Interviewer: Which surface of the target does the binder cover?

Designer: The target is Pcc1, an archaeal transcription factor. The binder, a nanobody, lies along an exposed strand edge and across the neighbouring helix, where hydrophobic side chains sit among several basic ones. All structures here are computed, and every effect on binding is a prediction drawn from them.

Interviewer: The target sequence is: MGLSSEKEKLGIEFTFKLSLPSKRHAEIVYKAIKPETLTPPSYRSRASISMENTTITLKITATDFTSLRAAVNSFLKLLKVSKELIDNLKR

The starting nanobody is: QVQLVESGGGLVQAGGSLRLSCAASGSFSAGDIVGWYRQAPGKERELVAAILSPEITGYADSVKGRFTISRDNAKNTVYLQMNSLKPEDTAVYYCNFGKERGRPGDPHDYQYWGKGTPVTVSS

Predicted complex (target, then binder):
């Protein structure tokens, strides 16, 4: 039991795994997304991003399913843009 | 207009498997975001899985390791392979497009919902 407030995670969690073709690509996506995880989330959701080798993990938690969906959709749009930019660089 | 048709639901015993399909009229573009959602009676609609590309997929904790989302752009179809089903997976399953853009001030253009396909998992 955490103690003063809800140490126990009260939210629901959704996790993206991103498998990139190289460490360089993973670094580009990570750097593009990381700042958005540091911006205050919408009132009921949080996000964190980590990178290991060529894989990025983006975890999104929220207090309810509606808030989770909104956050997921926002980050997916950012991921889409980042992937399109990387795909164009590969030529 | 995009129309979505879910299929593949039904009654299955716990531990069993089902594969859901979401077929769209028109084509899924390579960048379209597709998600599977579910809603049990009296519960909120829960995001279960989402796919942007074969390399970028996401899952709710409740289904990680058991469900796999995939897409076949040539067939304009997205699939949800559901393995090791449990009674708590019982719900109506919906696929949905997360459109990148909506009209200003009109949230009704952000997402398209199919009619759903019911899944019942008996113990």
């Amino acid at each position: 039991m955490g103690l003063s407030s809800e140490k126990e995670k009260l939210g629901i969690e959704f996790t993206f795994k991103l498998s990139l073709p190289s460490k360089r690509h993973a670094e580009i996506v990570y750097k593009a997304i990381k700042p958005e995880t540091l911006t205050p989330p919408s009132y009921r959701s949080r996000a964190s991003i980590s990178m290991e080798n060529t894989t990025i993990t983006l975890k999104i938690t929220a207090t309810d399913f509606t808030s989770l969906r909104a956050a997921v959709n926002s980050f997916l749009k950012l991921l889409k843009v980042s992937k399109e930019l990387i795909d164009n660089l590969k030529r | 207009q995009v129309q979505l048709v879910e299929s593949g639901g039904g009654l299955v015993q716990a531990g069993g498997s089902l594969r859901l399909s979401c077929a769209a009229s028109g084509s899924f573009s390579a960048g379209d975001i597709v998600g599977w959602y579910r809603q049990a009676p009296g519960k909120e609609r829960e995001l279960v899985a989402a796919i942007l590309s074969p390399e970028i997929t996401g899952y709710a904790d409740s289904v990680k390791g058991r469900f796999t989302i995939s897409r076949d752009n040539a067939k304009n179809t997205v699939y949800l392979q559901m393995n090791s089903l449990k009674p708590e997976d019982t719900a109506v399953y919906y696929c949905n497009f997360g459109k990148e853009r909506g009209r200003p001030g009109d949230p009704h253009d952000y997402q398209y919902w199919g009619k759903g396909t019911p899944v019942t998992v008996s113990s």

With each chain numbered sequentially, not by an antibody scheme, how do they meet?

Designer: Binder Glu55, Thr57, Tyr59 and Asp61 pair backbone to backbone with target Ser19, Lys17, Thr15 and Glu13. Binder Leu47 and Ala50 rest on target Phe14, while binder Ile33, Leu52 and Ile56 reach the helix. Each step makes substitutions in the template, meaning the best design so far.

Interviewer: In what direction, if any, does L52A move binding?

Designer: Downward, in the prediction. Binder Leu52, in CDR2, lies against target Leu79 and Lys80, whereas alanine meets Leu76 instead. The backbone bond to target Ser19 also goes. Alanine is probably too short to hold that stretch of helix, and the template stays.

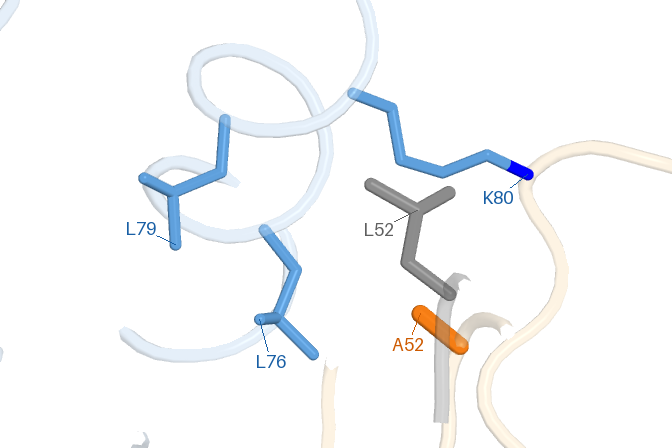
L52A near target Leu76, Leu79 and Lys80, with the old side chain gray, the new one orange and target residues blue. Dashes in these pictures mark polar contacts in a single prediction; a bond that most other predictions lack is treated as absent in the text.

Interviewer: Does the variant with I33S and G58S hold the target as well as the template?

Designer: No, it is predicted to hold far less well. Binder Ile33 leans on target Leu76, and binder Gly58 skims the target strand. The variant has no reliable pose, so lost hydrophobic contact and crowding at the strand are only possibilities.

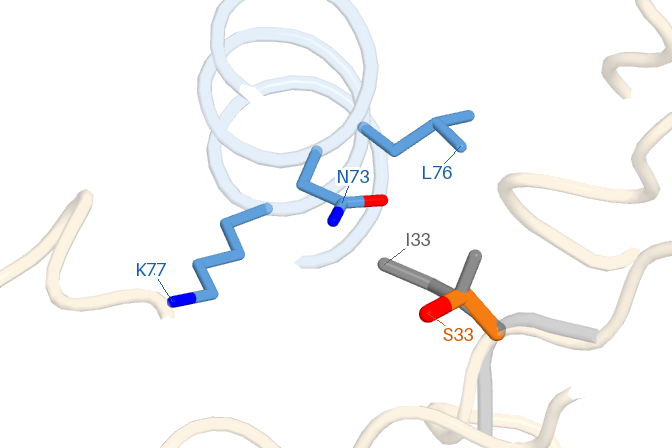
I33S, with the variant laid onto the template's pose, near target Asn73, Leu76 and Lys77.

Interviewer: How does D109Y compare with the template in affinity?

Designer: It matches closely in the prediction and is not kept. Neither aspartate nor tyrosine at this CDR3 position makes a lasting target contact here, which may be why so little changes.

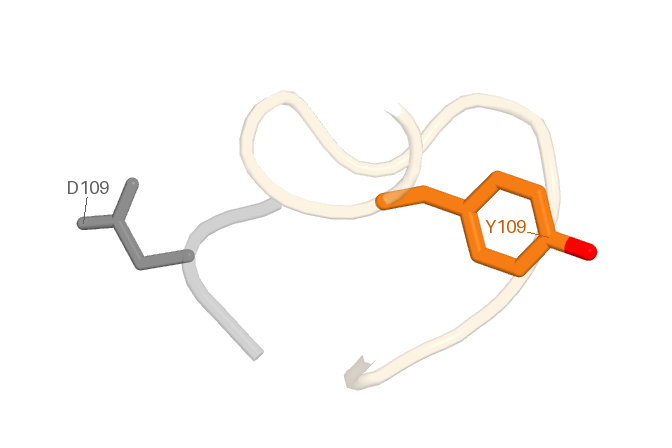
D109Y, with the old binder laid onto the new pose and no target residue close enough to draw.

Interviewer: Would L52T with E55D outcompete the template?

Designer: No, it is expected to lose. Binder Thr52 only brushes the helix that leucine rests on. Binder Asp55 forms a salt bridge with target Lys83 but gives up the backbone bond to Ser19. The new charge pair apparently cannot repay those losses.

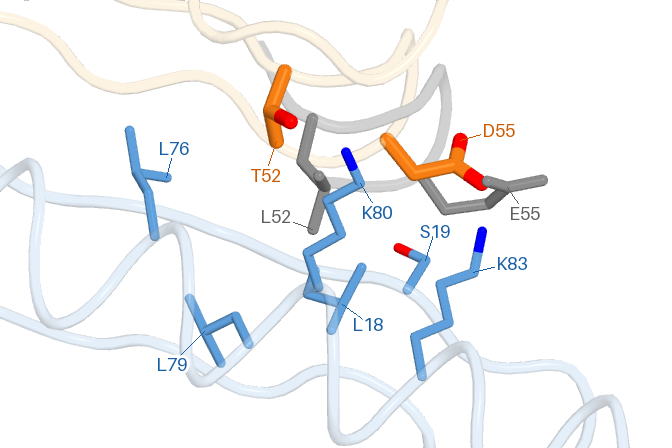
L52T and E55D near target Ser19, Leu79, Lys80 and Lys83.

Interviewer: Does A50Q represent an improvement in binding?

Designer: No, a predicted regression. Binder Ala50 fits against target Phe14 and Phe16, and glutamine keeps only Phe14. A longer, polar side chain seems ill suited to this aromatic patch.

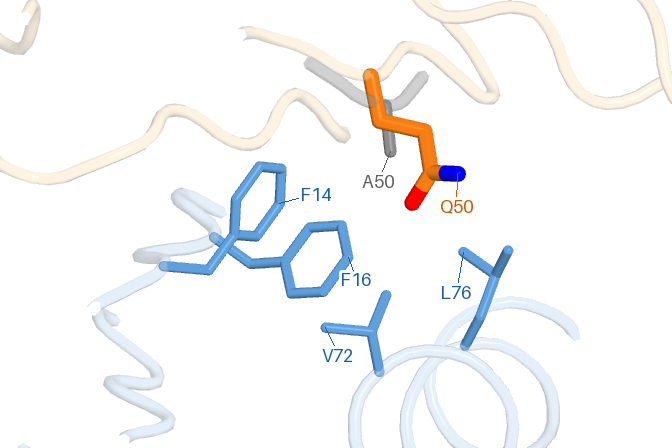
A50Q near target Phe14, Phe16, Val72 and Leu76.

Interviewer: Which way, if at all, does T57M shift binding?

Designer: Sharply downward, as modelled. Binder Thr57 shares a backbone hydrogen bond with target Lys17, while methionine merely grazes the strand. Threonine's branched side chain favors an extended backbone, so it may help maintain the pairing.

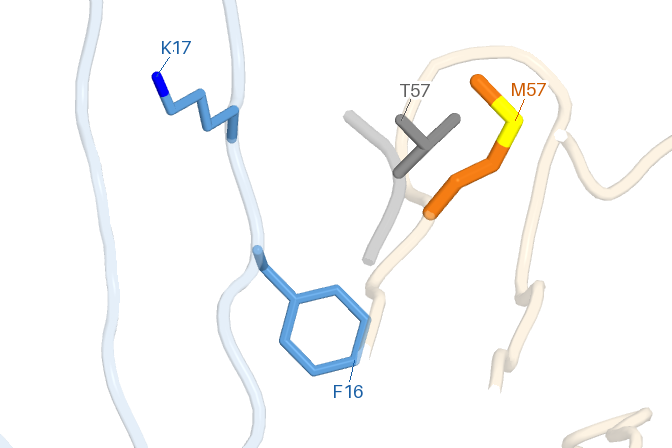
T57M near target Phe16 and Lys17.

Interviewer: With G31T and E100F, does the binder hold on as well as before?

Designer: No, its computed hold is weaker. Binder Thr31, in CDR1, presses on target Lys80, which glycine hardly reaches. Binder Phe100, in CDR3, meets target Lys77, where glutamate has no stable partner. These added contacts do not explain the decline.

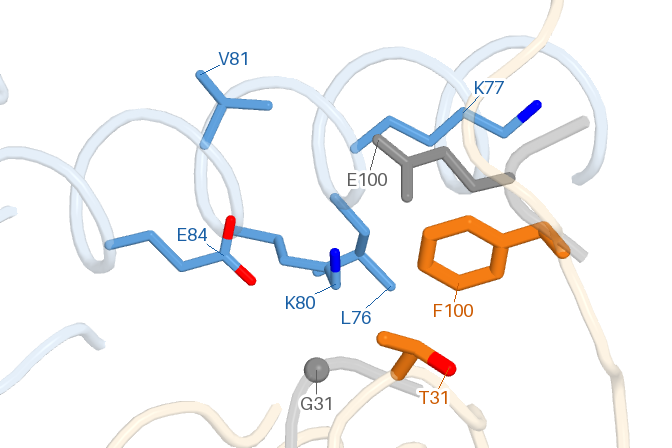
G31T and E100F near target Leu76, Lys77 and Lys80.

Interviewer: I would like to know how L52R compares with the template in affinity.

Designer: It falls far short in the prediction. Leucine's fit against target Leu79 and Lys80 gives way to no dependable pose. A long, positive side chain is plausibly unwelcome on a hydrophobic patch bordered by lysines.

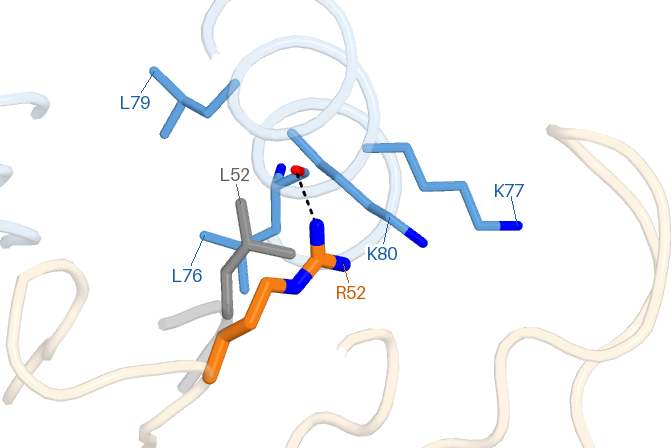
L52R near target Leu76, Lys77, Leu79 and Lys80.

Interviewer: Would E100Y outcompete the template for the target?

Designer: Yes, it is predicted to, and it becomes the template. Binder Tyr100 lies against target Lys77, giving an idle position a contact, although binder Ala50 loses target Phe16. An aromatic ring can cover the hydrocarbon stem of a lysine, which may help. Yet phenylalanine makes that contact too and fares worse alongside G31T, so either the hydroxyl or that companion substitution may matter.

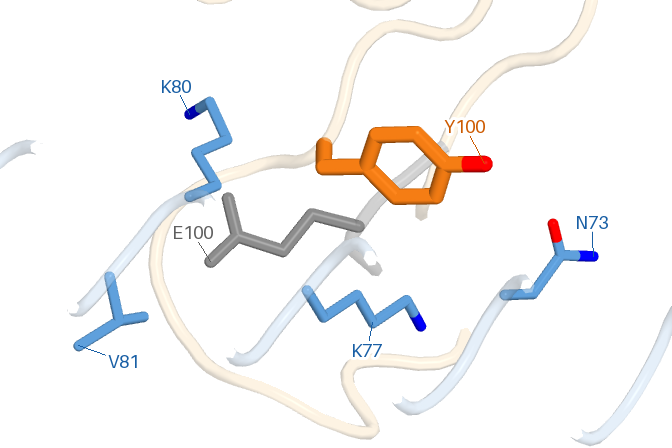
E100Y near target Asn73, Lys77, Lys80 and Val81.

Interviewer: Is G58S with Y59F an improvement in binding?

Designer: No, a large computed regression, with no trustworthy pose. In the template, binder Gly58 sits close to the strand and Tyr59 bonds to the backbone of target Thr15. Both pairs containing G58S fare badly, suggesting little room for a side chain there, but neither isolates it.

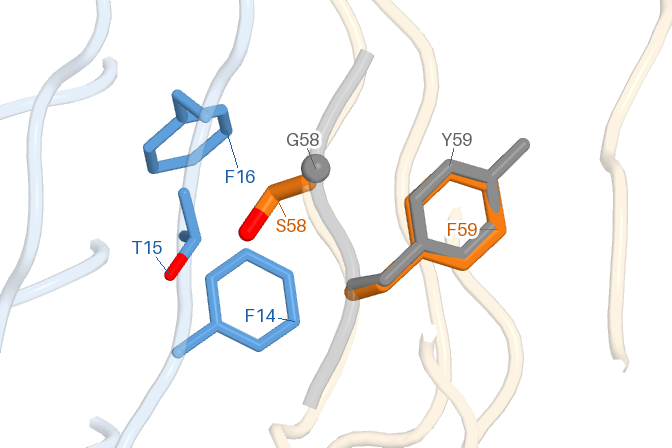
G58S and Y59F, with the variant laid onto the template's pose, near target Phe14, Thr15 and Phe16.

Interviewer: In what direction, if any, do I33L and D109Y move binding?

Designer: Upward, by prediction, and both join the template. Binder Leu33 keeps target Leu76 and adds Phe16. Binder Asp109, which by now forms a salt bridge with target Lys77, gives way to a tyrosine resting on target Leu76. Binder Ala50 also regains target Phe16. Fuller cover of the hydrophobic patch is a likely reason. D109Y alone is neutral in the starting design, but its surroundings differ now, so the credit cannot be divided.

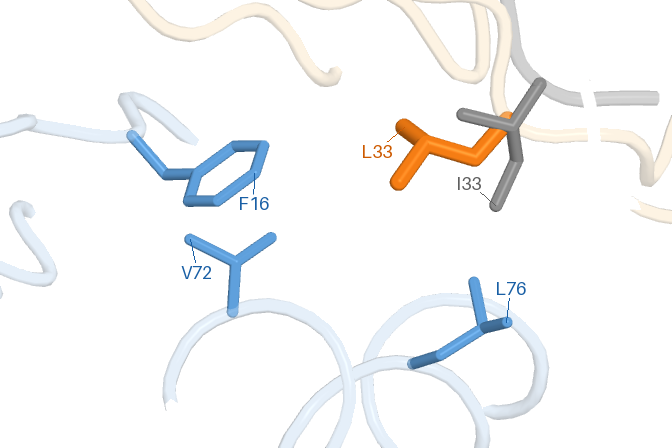
I33L near target Phe16, Val72 and Leu76.

Interviewer: Does the variant with I56E and T57E grip the target as well as the template?

Designer: No, its predicted grip is far weaker, and its pose is uncertain. Binder Ile56 nestles among target Leu18, Ser82, Lys83 and Ile86, while binder Thr57 pairs with target Lys17. The glutamates would probably bury charge and disturb the strand pairing.

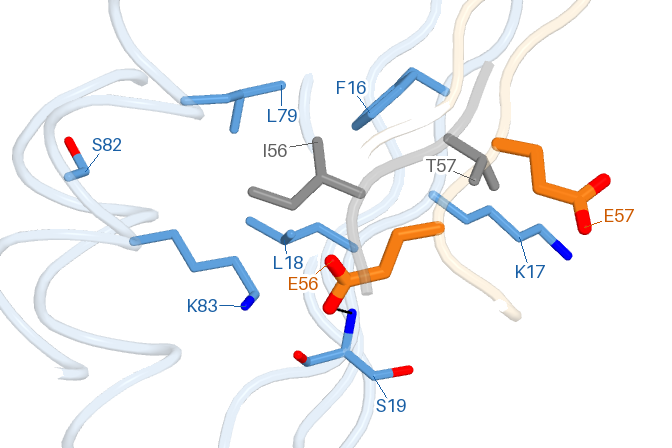
I56E and T57E near target Lys17, Leu18, Ser82 and Lys83.

Interviewer: How does I56L with Y100L compare in affinity?

Designer: It falls far below the template, as computed. Binder Leu56 keeps target Leu18 but trades Ser82, Lys83 and Ile86 for Phe16 and Leu79. Binder Tyr100 only grazes target Leu76 in this template, and its replacement meets Arg69 and Asn73. Binder Leu52 and Ser53 lose helix contacts too. Shape may matter as much as hydrophobicity, though either substitution could be responsible.

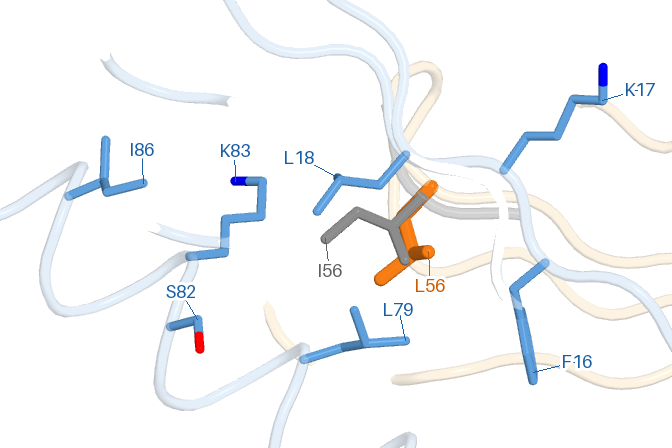
I56L near target Phe16, Leu18, Leu79 and Ile86.

Interviewer: Would L52T with E55D, made in the present template, outcompete it?

Designer: No, it is expected to lose heavily. Binder Thr52 gives up leucine's contacts with target Leu79, Lys80 and Lys83. Binder Asp55 pairs with target Lys83, but lacks glutamate's backbone bond to Ser19 and salt bridge to Lys90. The original residues do more in this template, which may explain the steeper fall.

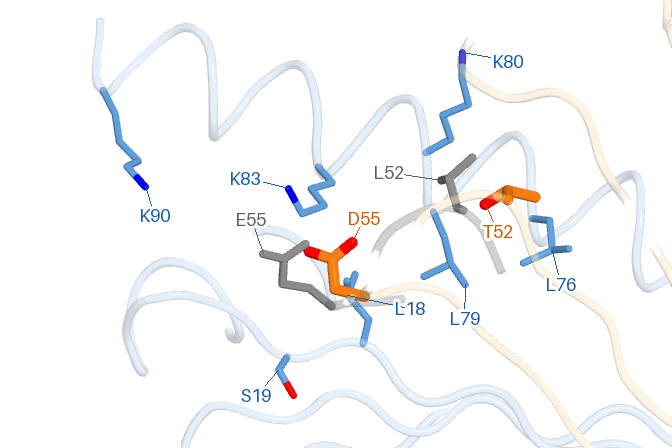
L52T and E55D near target Ser19, Leu79, Lys83 and Lys90.

Interviewer: Do S53G and I56D improve binding?

Designer: No, they bring a large predicted regression. Binder Gly53 loses serine's contact with target Lys83. Binder Asp56 forms a salt bridge with that lysine, but leaves target Ser82 and Ile86 and sits against Phe16 and Leu18. Stripping water from a carboxylate there probably costs more than the bridge returns.

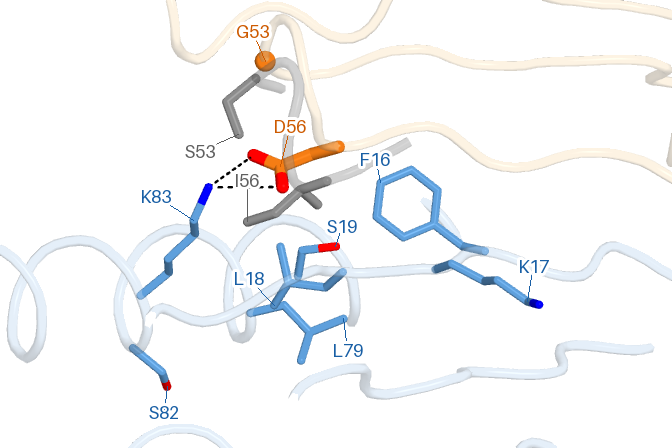
S53G and I56D near target Phe16, Leu18 and Lys83.

Interviewer: Which way, if any, does binding go with L52A and H108V?

Designer: Steeply downward, in the model. Binder Ala52 loses target Leu79, Lys80 and Lys83 and scarcely reaches Leu76. Binder position 108 stays unengaged with either residue. Since L52A also does harm alone in the starting design, it is the likelier cause.

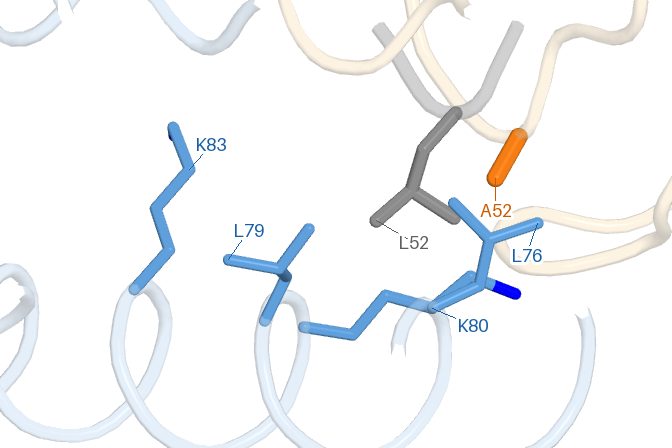
L52A near target Leu76, Leu79, Lys80 and Lys83.

Interviewer: With A50D and Q111N, is the target held as well as before?

Designer: No, far less well by prediction, and no convincing pose emerges. Aspartate would put a charge where binder Ala50 meets target Phe14 and Phe16. Asparagine might be too short to keep the hydrogen bond from binder Gln111 to target Arg69. Either could contribute.

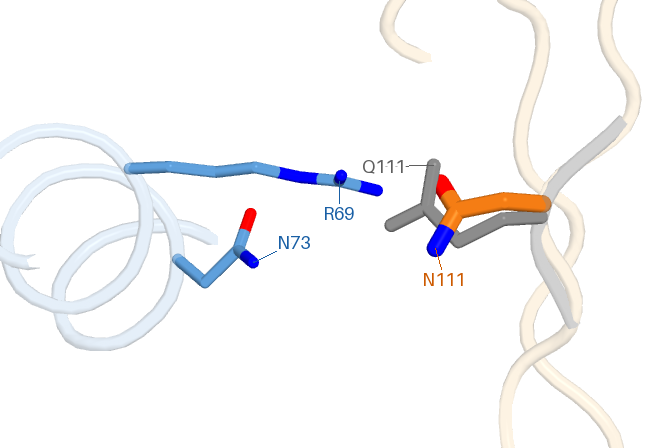
Q111N, with the variant laid onto the template's pose, near target Arg69 and Asn73.

Interviewer: Where does A30D stand against the template in affinity?

Designer: About level, as computed, so it is not carried forward. Binder Asp30, in CDR1, turns alanine's faint contact with target Lys83 into a salt bridge. However, it approaches the like charge of target Asp87, and binder Gly31 loses its backbone hydrogen bond to target Lys80. These effects may cancel.

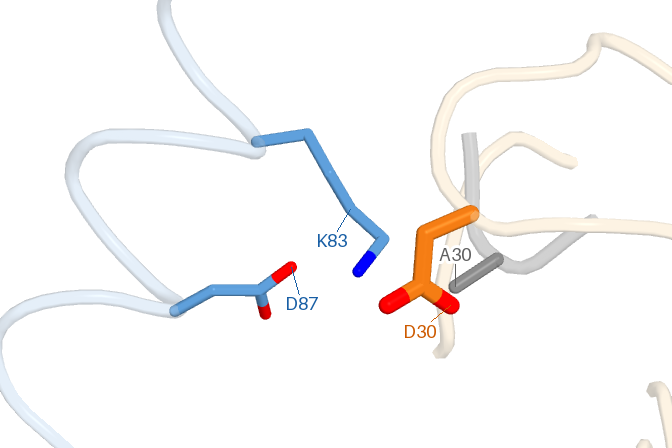
A30D near target Lys83 and Asp87.

Interviewer: Would L33F with P107D outcompete the template?

Designer: Yes, it is predicted to, and both are kept. Binder Phe33 retains target Phe16 and Leu76 and extends to Val72. Binder Asp107 forms a salt bridge with target Lys77, where proline has no regular contact. Binder Gly31 loses its bond to target Lys80, and binder Leu52 its contact with Lys83. Better filling and charge pairing plausibly outweigh that, though neither substitution is tested alone.

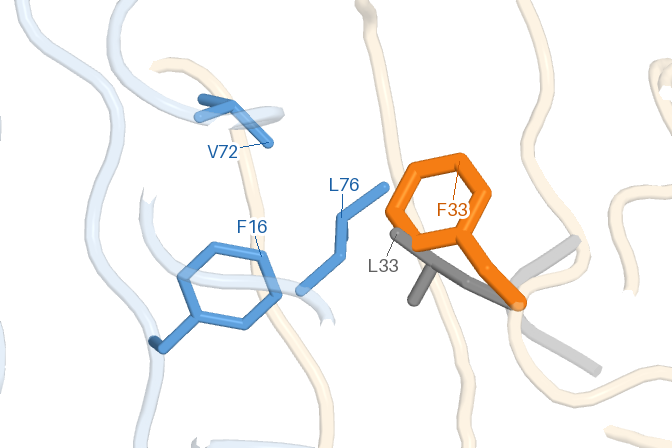
L33F near target Phe16, Val72 and Leu76.

Interviewer: Which design is best overall?

Designer: The one carrying I33F, E100Y, P107D and D109Y. It is predicted to bind far better than the start, with a confidently modelled interface. Its sequence is: QVQLVESGGGLVQAGGSLRLSCAASGSFSAGDFVGWYRQAPGKERELVAAILSPEITGYADSVKGRFTISRDNAKNTVYLQMNSLKPEDTAVYYCNFGKYRGRPGDDHYYQYWGKGTPVTVSS

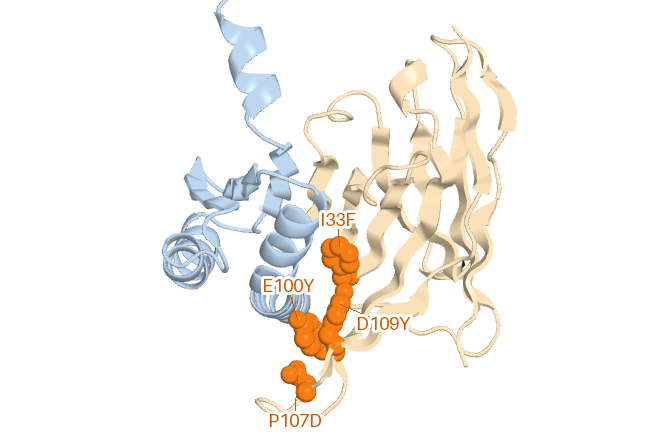
The whole final complex, with the target pale blue, the binder pale orange and side chains that differ from the start as orange spheres.

Interviewer: What does this target want from a binder?

Designer: The predictions favor intact backbone pairing from binder Glu55 to Asp61, with threonine at 57 and probably glycine at 58. Beside it, they favor closely fitted hydrophobic residues: a small alanine at 50 against target Phe14 and Phe16, leucine at 52 against target Leu79, and isoleucine at 56 between target Leu18 and Ile86, although 56 only ever changes as part of a pair.

They also favor a large hydrophobic residue at binder position 33, tyrosines at 100 and 109 around target Leu76, and aspartate at 107 facing target Lys77. Of these, only Tyr100 shows a gain by itself.

They disfavor shrinking binder Leu52, putting polar bulk at 50, or bringing charge into 50, 52 or 56. New salt bridges to the target's lysines look useful only where they leave the strand pairing and hydrophobic core in place.